# Mutating a minibinder against a plasmid stabilization system protein

The target was a plasmid stabilization system protein from Cyanobacteriota.

Target sequence: MSYSVEFTLDATAEIEALTPTIQERILRKVRWLLDNFEQVNHQALSANLSGLFKLRVGDYRVIYSFVITEKRIIIHKVGHRSSIYS

Starting binder: SDDAVLGPILEKGALLEKLKKEYKAAGDVPAMKKVLKKVLKAKKEIKEILKKGMSKDVRKKGEAVLRGISQLVLTILGNIAYKKEQIALAQ

Structure prediction before any mutation:
Amino acid sequence: MSYSVEFTLDATAEIEALTPTIQERILRKVRWLLDNFEQVNHQALSANLSGLFKLRVGDYRVIYSFVITEKRIIIHKVGHRSSIYS
Amino acid sequence: SDDAVLGPILEKGALLEKLKKEYKAAGDVPAMKKVLKKVLKAKKEIKEILKKGMSKDVRKKGEAVLRGISQLVLTILGNIAYKKEQIALAQ
Repeated sequence: MSYSVEFTLDATAEIEALTPTIQERILRKVRWLLDNFEQVNHQALSANLSGLFKLRVGDYRVIYSFVITEKRIIIHKVGHRSSIYS
Repeated sequence: SDDAVLGPILEKGALLEKLKKEYKAAGDVPAMKKVLKKVLKAKKEIKEILKKGMSKDVRKKGEAVLRGISQLVLTILGNIAYKKEQIALAQ
């Protein structure tokens, strides 16, 4: 069974503010992450101290965490690489 | 008043659960697009309800429904985009 996804309120608003083309690219890559979860080398946001990971989509970043026992991925933030870490 | 909005909010919550089941049963992109159209209509409708006055507790219920509907929109959009890419790559 593949993983499910949940978008936080912040992530939902951030995605909805993007152009349809960028939205599509990000959401497609998120779906790819779900279907390939166990094969992906998840890139920790920082030394993996926070349990947060990043997914790169062109100039955009998706910050996520996951709950393995529930097979659930949580998308916390979406933004341009120049502003998402501030 | 709360009486004028609580019923419609609960109806949208029930509709959301029905649409989740329809999405899970959707086996191809055309079927997913049909469900997406219904979910987008529900999103517009719950946003209109939330423009009205209501108590804090009723507003919280409506916002939870909107959150669930918005979540379903993003899920369907991602799956449509991903499946279209897979079909293109198989050709």

All structures and effects described here were computed, not measured.

## The middle of the binder's third helix

Round 1 put histidine in place of both Gln71 and Leu74, and tryptophan in place of Asn79. Gln71 had hydrogen-bonded to the target's backbone at Val5 and Phe7, Leu74 had nestled among target Phe7, Thr12, Ile15 and Leu27, and Asn79 had touched target Arg31. In this variant, the predicted interaction was greatly weakened. No reliable complex emerged, perhaps because polar histidine suited Leu74's greasy patch poorly.

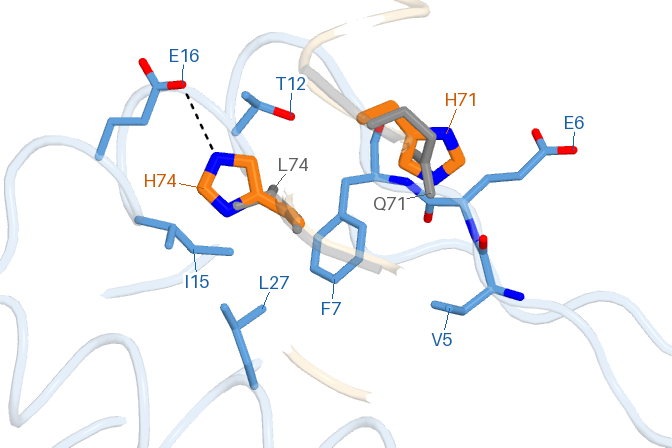
Histidine in place of Leu74 and Gln71 near target Val5, Phe7 and Leu27, with old side chains gray, new ones orange and target residues blue. These views use one predicted model apiece and draw its polar contacts as dashes; the description keeps to bonds found in a majority of the models.

Round 2 tried phenylalanine in place of both Leu77 and Tyr82, and asparagine in place of Gly78. On the target, Leu77 had touched Leu27, Gly78 had grazed Leu27, Arg28 and Arg31, and Tyr82 had lain against Arg28, Arg31, Trp32 and Asp35. These mutations were a large setback for predicted binding. The binder's placement became uncertain; position 78 may have had little room for a side chain.

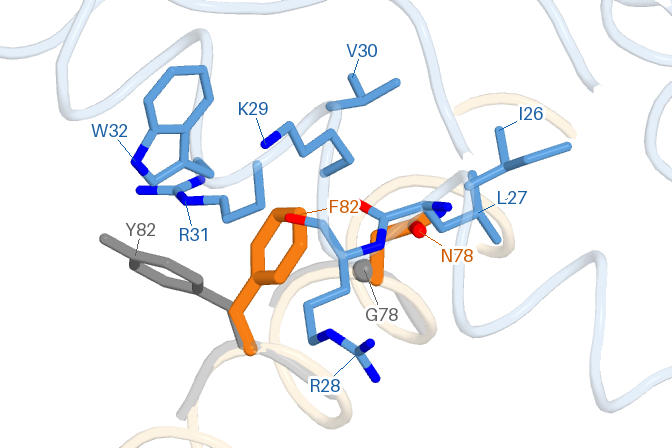
Phenylalanine in place of Tyr82 and asparagine in place of Gly78, overlaid on the parent's pose near target Leu27, Arg28 and Arg31.

Round 3 used alanine in place of both Gly13 and Gln71, and lysine in place of Thr75. Gly13 had no lasting contact, Gln71 had bonded to the target's strand, and Thr75 had brushed target Val5. The predicted outcome was a large loss of affinity. No dependable pose remained, plausibly because alanine could not replace glutamine's hydrogen bonds.

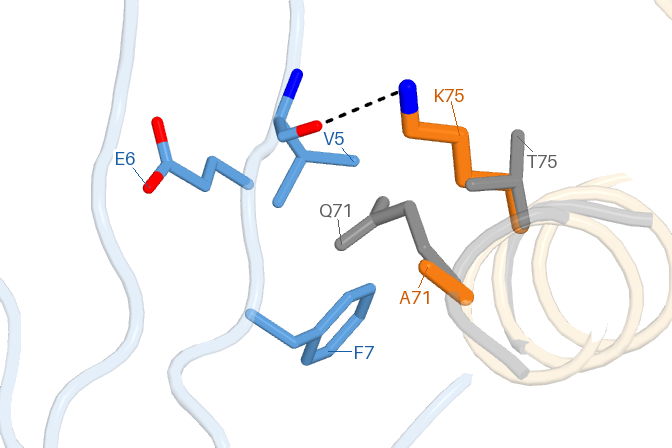
Alanine in place of Gln71 and lysine in place of Thr75, beside target Val5, Glu6 and Phe7.

Round 4 put glutamate in place of Gly78, valine in place of Ala81 and glutamine in place of Glu85. All had bordered target Arg28, with Ala81 also touching target Glu24 and Glu85 forming a salt bridge to the arginine. This set was expected to weaken the complex severely. Its geometry was unresolved, with crowding and the lost charge pair both possible causes.

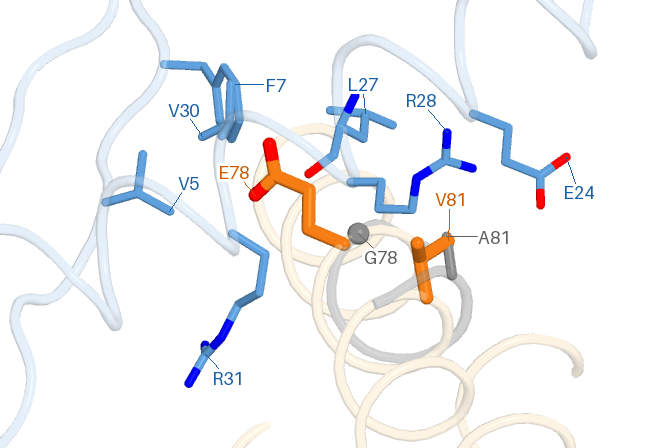
Valine in place of Ala81 and glutamate in place of Gly78, overlaid on the parent's pose near target Glu24, Leu27 and Arg28.

## Along the target's strand

Round 5 introduced leucine in place of Val58, isoleucine in place of Lys61 and asparagine in place of Gln71. Only Gln71 had steadily touched the target, along Val5 to Phe7. According to the prediction, the binder became better at holding the target, and this variant became the parent. Asn71 bonded to the target's Phe7 backbone, binder Tyr23 gained a hydrogen bond to target Arg31, and binder Thr75 settled against target Val5. The mutations outside the interface may have adjusted helix packing, but none was tested alone.

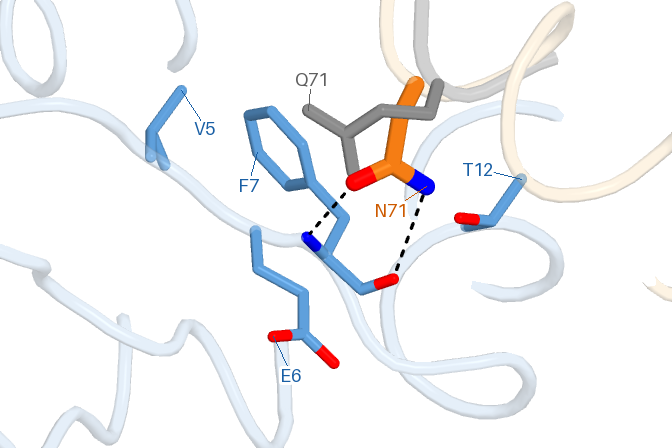
Asparagine in place of Gln71, beside target Val5, Glu6 and Phe7.

Round 6 tried alanine in place of Tyr23, threonine in place of Asn71 and isoleucine in place of Thr75, whose target partners had been Arg31, Phe7 and Val5, respectively. Binding was predicted to be weaker than the parent's. Thr71 kept the backbone bond and Ile75 the Val5 contact, but Ala23 lost Arg31 and binder Tyr82 slipped off target Trp32 and Asp35. A new salt bridge from binder Arg67 to target Glu6 and a hydrogen bond from binder Asn79 to target Arg31 apparently could not compensate.

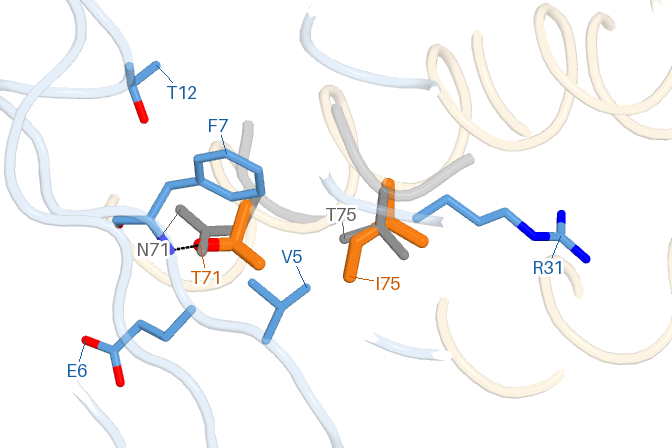
Threonine in place of Asn71 and isoleucine in place of Thr75, near target Val5, Phe7 and Arg31.

Round 7 put histidine in place of Arg67, glutamine in place of Asn71 and lysine in place of Leu77, which had contacted target Leu9, Phe7 and Leu27, respectively. In this variant, the modelled interaction was strengthened, making it the new parent. His67 and Gln71 both hydrogen-bonded to the target's Phe7 backbone, His67 rested against target Thr8 and Leu9, and Lys77 bonded to target Gln23. The added polar contacts probably helped, though their contributions could not be separated.

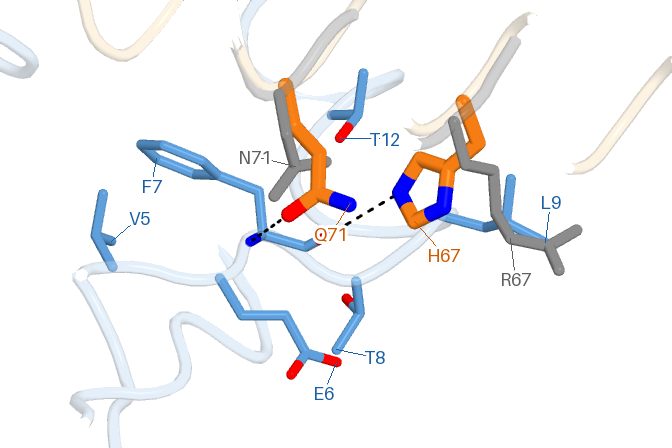
Glutamine in place of Asn71 and histidine in place of Arg67, beside target Phe7, Thr8 and Leu9.

## Across the target's helices

Round 8 used glutamate in place of both Leu74 and Asn79, and alanine in place of Gly78. Leu74 had covered the hydrophobic patch, while the others had sat by target Arg31. The combination was a major setback for computed binding. The binder adopted a different pose with none of these positions in steady contact, possibly because burying a charge at 74 was too costly.

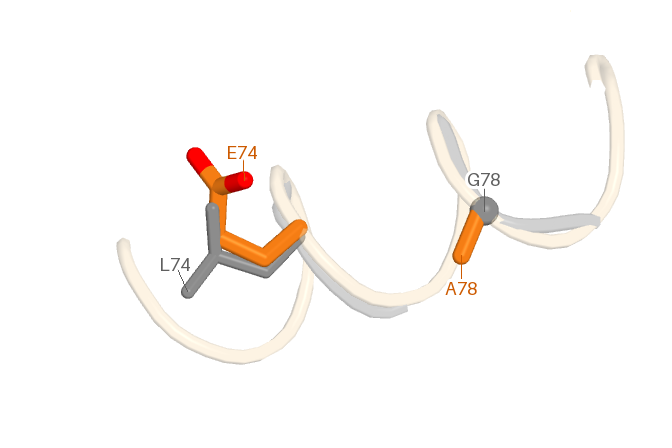
Glutamate in place of Leu74 and alanine in place of Gly78, with the parent overlaid on the variant.

Round 9 introduced glutamine in place of Tyr23, tryptophan in place of Tyr82 and phenylalanine in place of Glu85. Tyr23 had bonded to target Arg31 and Glu85 to target Arg28, while Tyr82 in this parent supplemented its packing with a hydrogen bond to target Asn36. A steep loss of affinity was predicted. No trustworthy arrangement was found, perhaps reflecting the removal of those polar links.

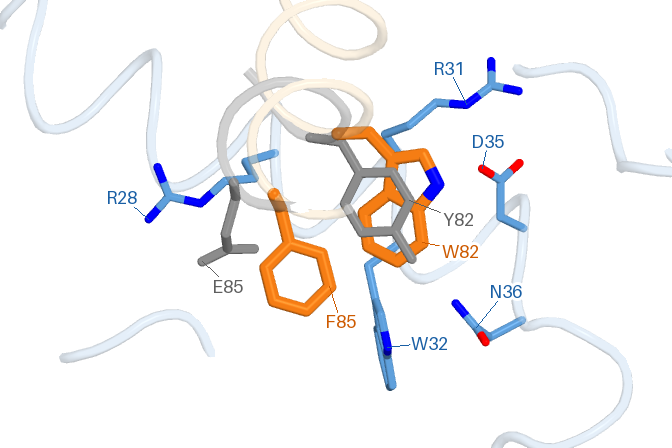
Tryptophan in place of Tyr82 and phenylalanine in place of Glu85, overlaid on the parent's pose near target Arg28, Trp32 and Asn36.

Round 10 tried asparagine in place of His67, tyrosine in place of Lys77 and glycine in place of Ala81. On the target, His67 had spanned Phe7 to Leu9, Lys77 had reached Gln23, and Ala81 had touched Glu24 and Arg28. These mutations were expected to leave the complex far weaker. Contacts could not be assigned, although glycine may have destabilized the binder's helix.

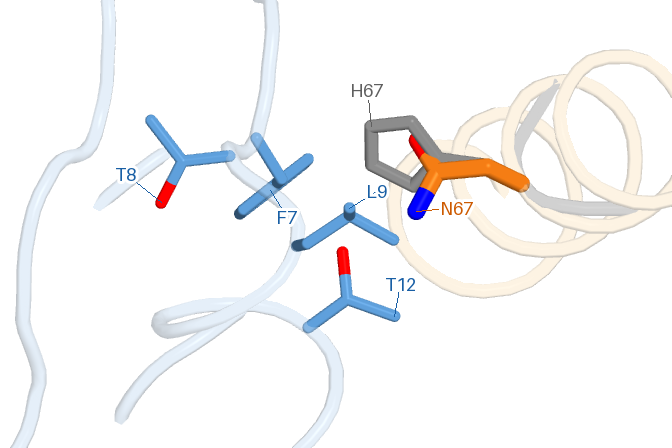
Asparagine in place of His67, overlaid on the parent's pose near target Phe7, Thr8 and Leu9.

Round 11 put tyrosine in place of His67, isoleucine in place of Gln71 and valine in place of Tyr82. The first two had bonded to target Phe7, and Tyr82 had lain along the target's helix around Trp32. By the prediction, the binder became much worse at holding the target. It had no convincing pose, possibly because both ends of the interface were disturbed together.

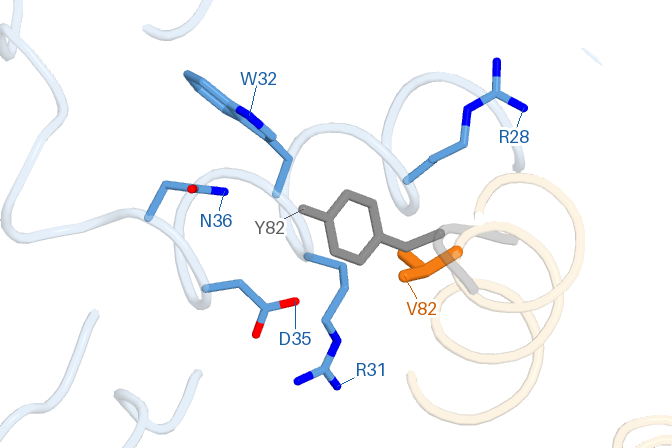
Valine in place of Tyr82, near target Arg28, Arg31, Trp32 and Asn36.

Round 12 used asparagine in place of Ser70, isoleucine in place of Gln71 and arginine in place of Tyr82. Ser70 had skimmed target Thr12 and Glu16, while the others had held the target's strand and helix. Predicted binding fell far below the parent's. The binder docked differently, leaving these positions without lasting contacts; target Arg28 and Arg31 may have repelled the new arginine.

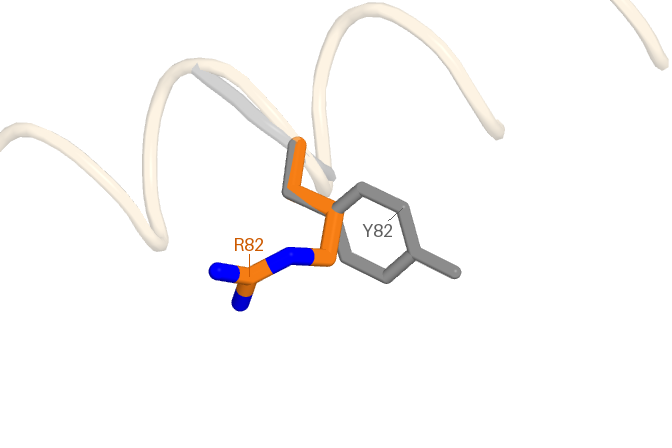
Arginine in place of Tyr82, with the parent overlaid on the variant.

## The hydrophobic patch and its rim

Round 13 introduced phenylalanine in place of Leu74, methionine in place of Ala81 and glutamine in place of Glu85. Leu74 had filled the patch, and the others had met target Arg28. In this variant, the computed interaction was sharply weakened. The pose changed and all three positions disengaged, suggesting that the bulkier side chains fitted poorly or the salt bridge was missed.

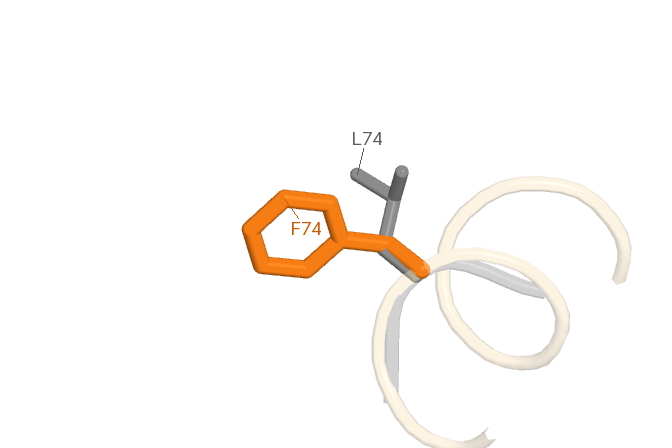
Phenylalanine in place of Leu74, with the parent overlaid on the variant.

Round 14 tried arginine in place of Lys43, isoleucine in place of Gln71 and methionine in place of Leu74. Lys43 had formed a salt bridge with target Glu16, and the others had both contacted target Phe7. This was a setback for predicted binding. Arg43 and Met74 kept their predecessors' contacts, and binder His67 gained a hydrogen bond to target Thr12. Ile71 touched Phe7 without bonding to its backbone, a likely source of the loss.

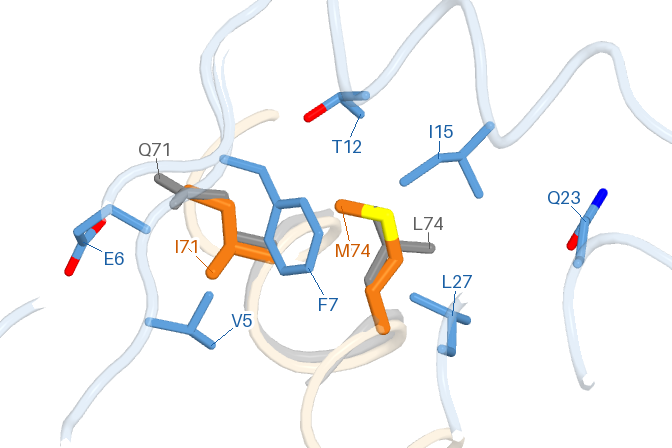
Methionine in place of Leu74 and isoleucine in place of Gln71, near target Phe7, Thr12, Ile15 and Leu27.

Round 15 put tyrosine in place of His67, methionine in place of Gln71 and valine in place of Leu74, all former partners of target Phe7. The predicted outcome was a large drop in affinity. The binder could not be placed reliably; lost backbone bonds and valine's shorter reach may both have contributed.

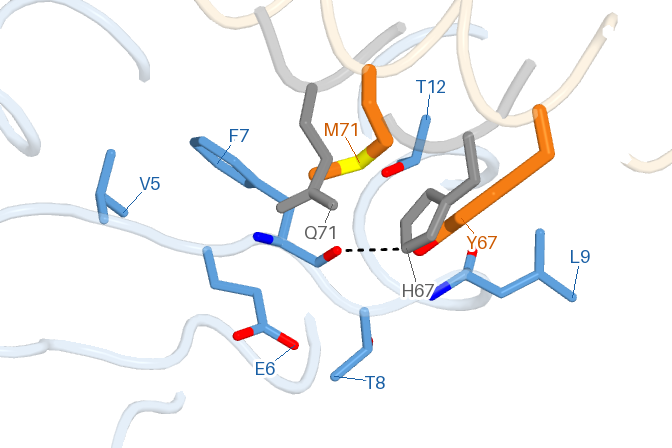
Tyrosine in place of His67 and methionine in place of Gln71, beside target Phe7, Thr8 and Leu9.

Round 16 used isoleucine in place of both Tyr23 and Lys43, and methionine in place of Gln71. These had made polar contacts with target Arg31, Glu16 and Phe7, respectively. The mutations were expected to weaken the complex greatly. Neither isoleucine held the target, Met71 merely rested on target Glu6 and Phe7, and binder Tyr82 lost its bond to target Asn36. Binder Asn79 traded packing for a hydrogen bond to target Arg31, seemingly too little to offset the losses.

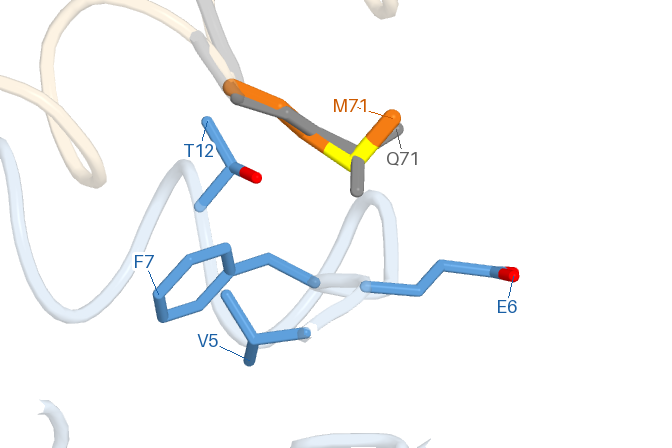
Methionine in place of Gln71, beside target Val5, Glu6 and Phe7.

## The whole interface

The round 7 variant ranked highest, with a confidently modelled interface and far better predicted binding than the start. It carried Leu58 and Ile61 from round 5, plus His67 and Lys77, with glutamine back at 71.

Final binder: SDDAVLGPILEKGALLEKLKKEYKAAGDVPAMKKVLKKVLKAKKEIKEILKKGMSKDLRKIGEAVLHGISQLVLTIKGNIAYKKEQIALAQ

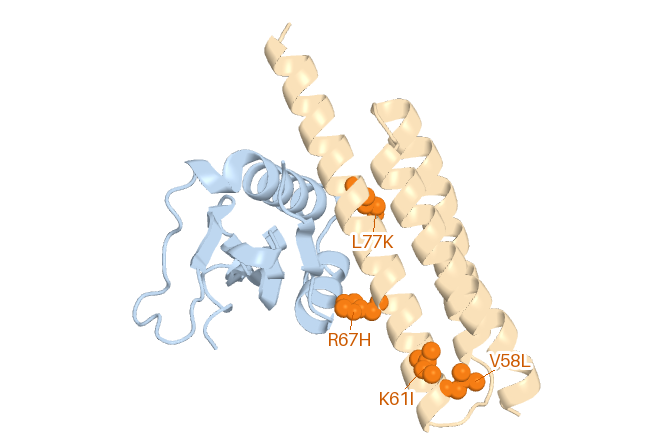
The final complex, with the target pale blue, the binder pale orange and side chains differing from the start as orange spheres.

Because mutations always came in groups, preferences at single positions remained inferences. The predictions favored a binder helix with leucine at 74 on the target's Phe7, Ile15 and Leu27 patch, and hydrogen-bonding side chains at 67 and 71 facing the Phe7 backbone. Further along, they favored lysine at 77 for target Gln23, small residues at 78 and 81, tyrosine at 82 beside target Trp32, and glutamate at 85 for target Arg28. From the binder's other helices, Tyr23 and Lys43 supplied partners for target Arg31 and Glu16.

The predictions disfavored combinations that put charge or rings at 74, enlarged 78 or 81, made 71 nonpolar, replaced Tyr82 or removed the flanking salt bridges.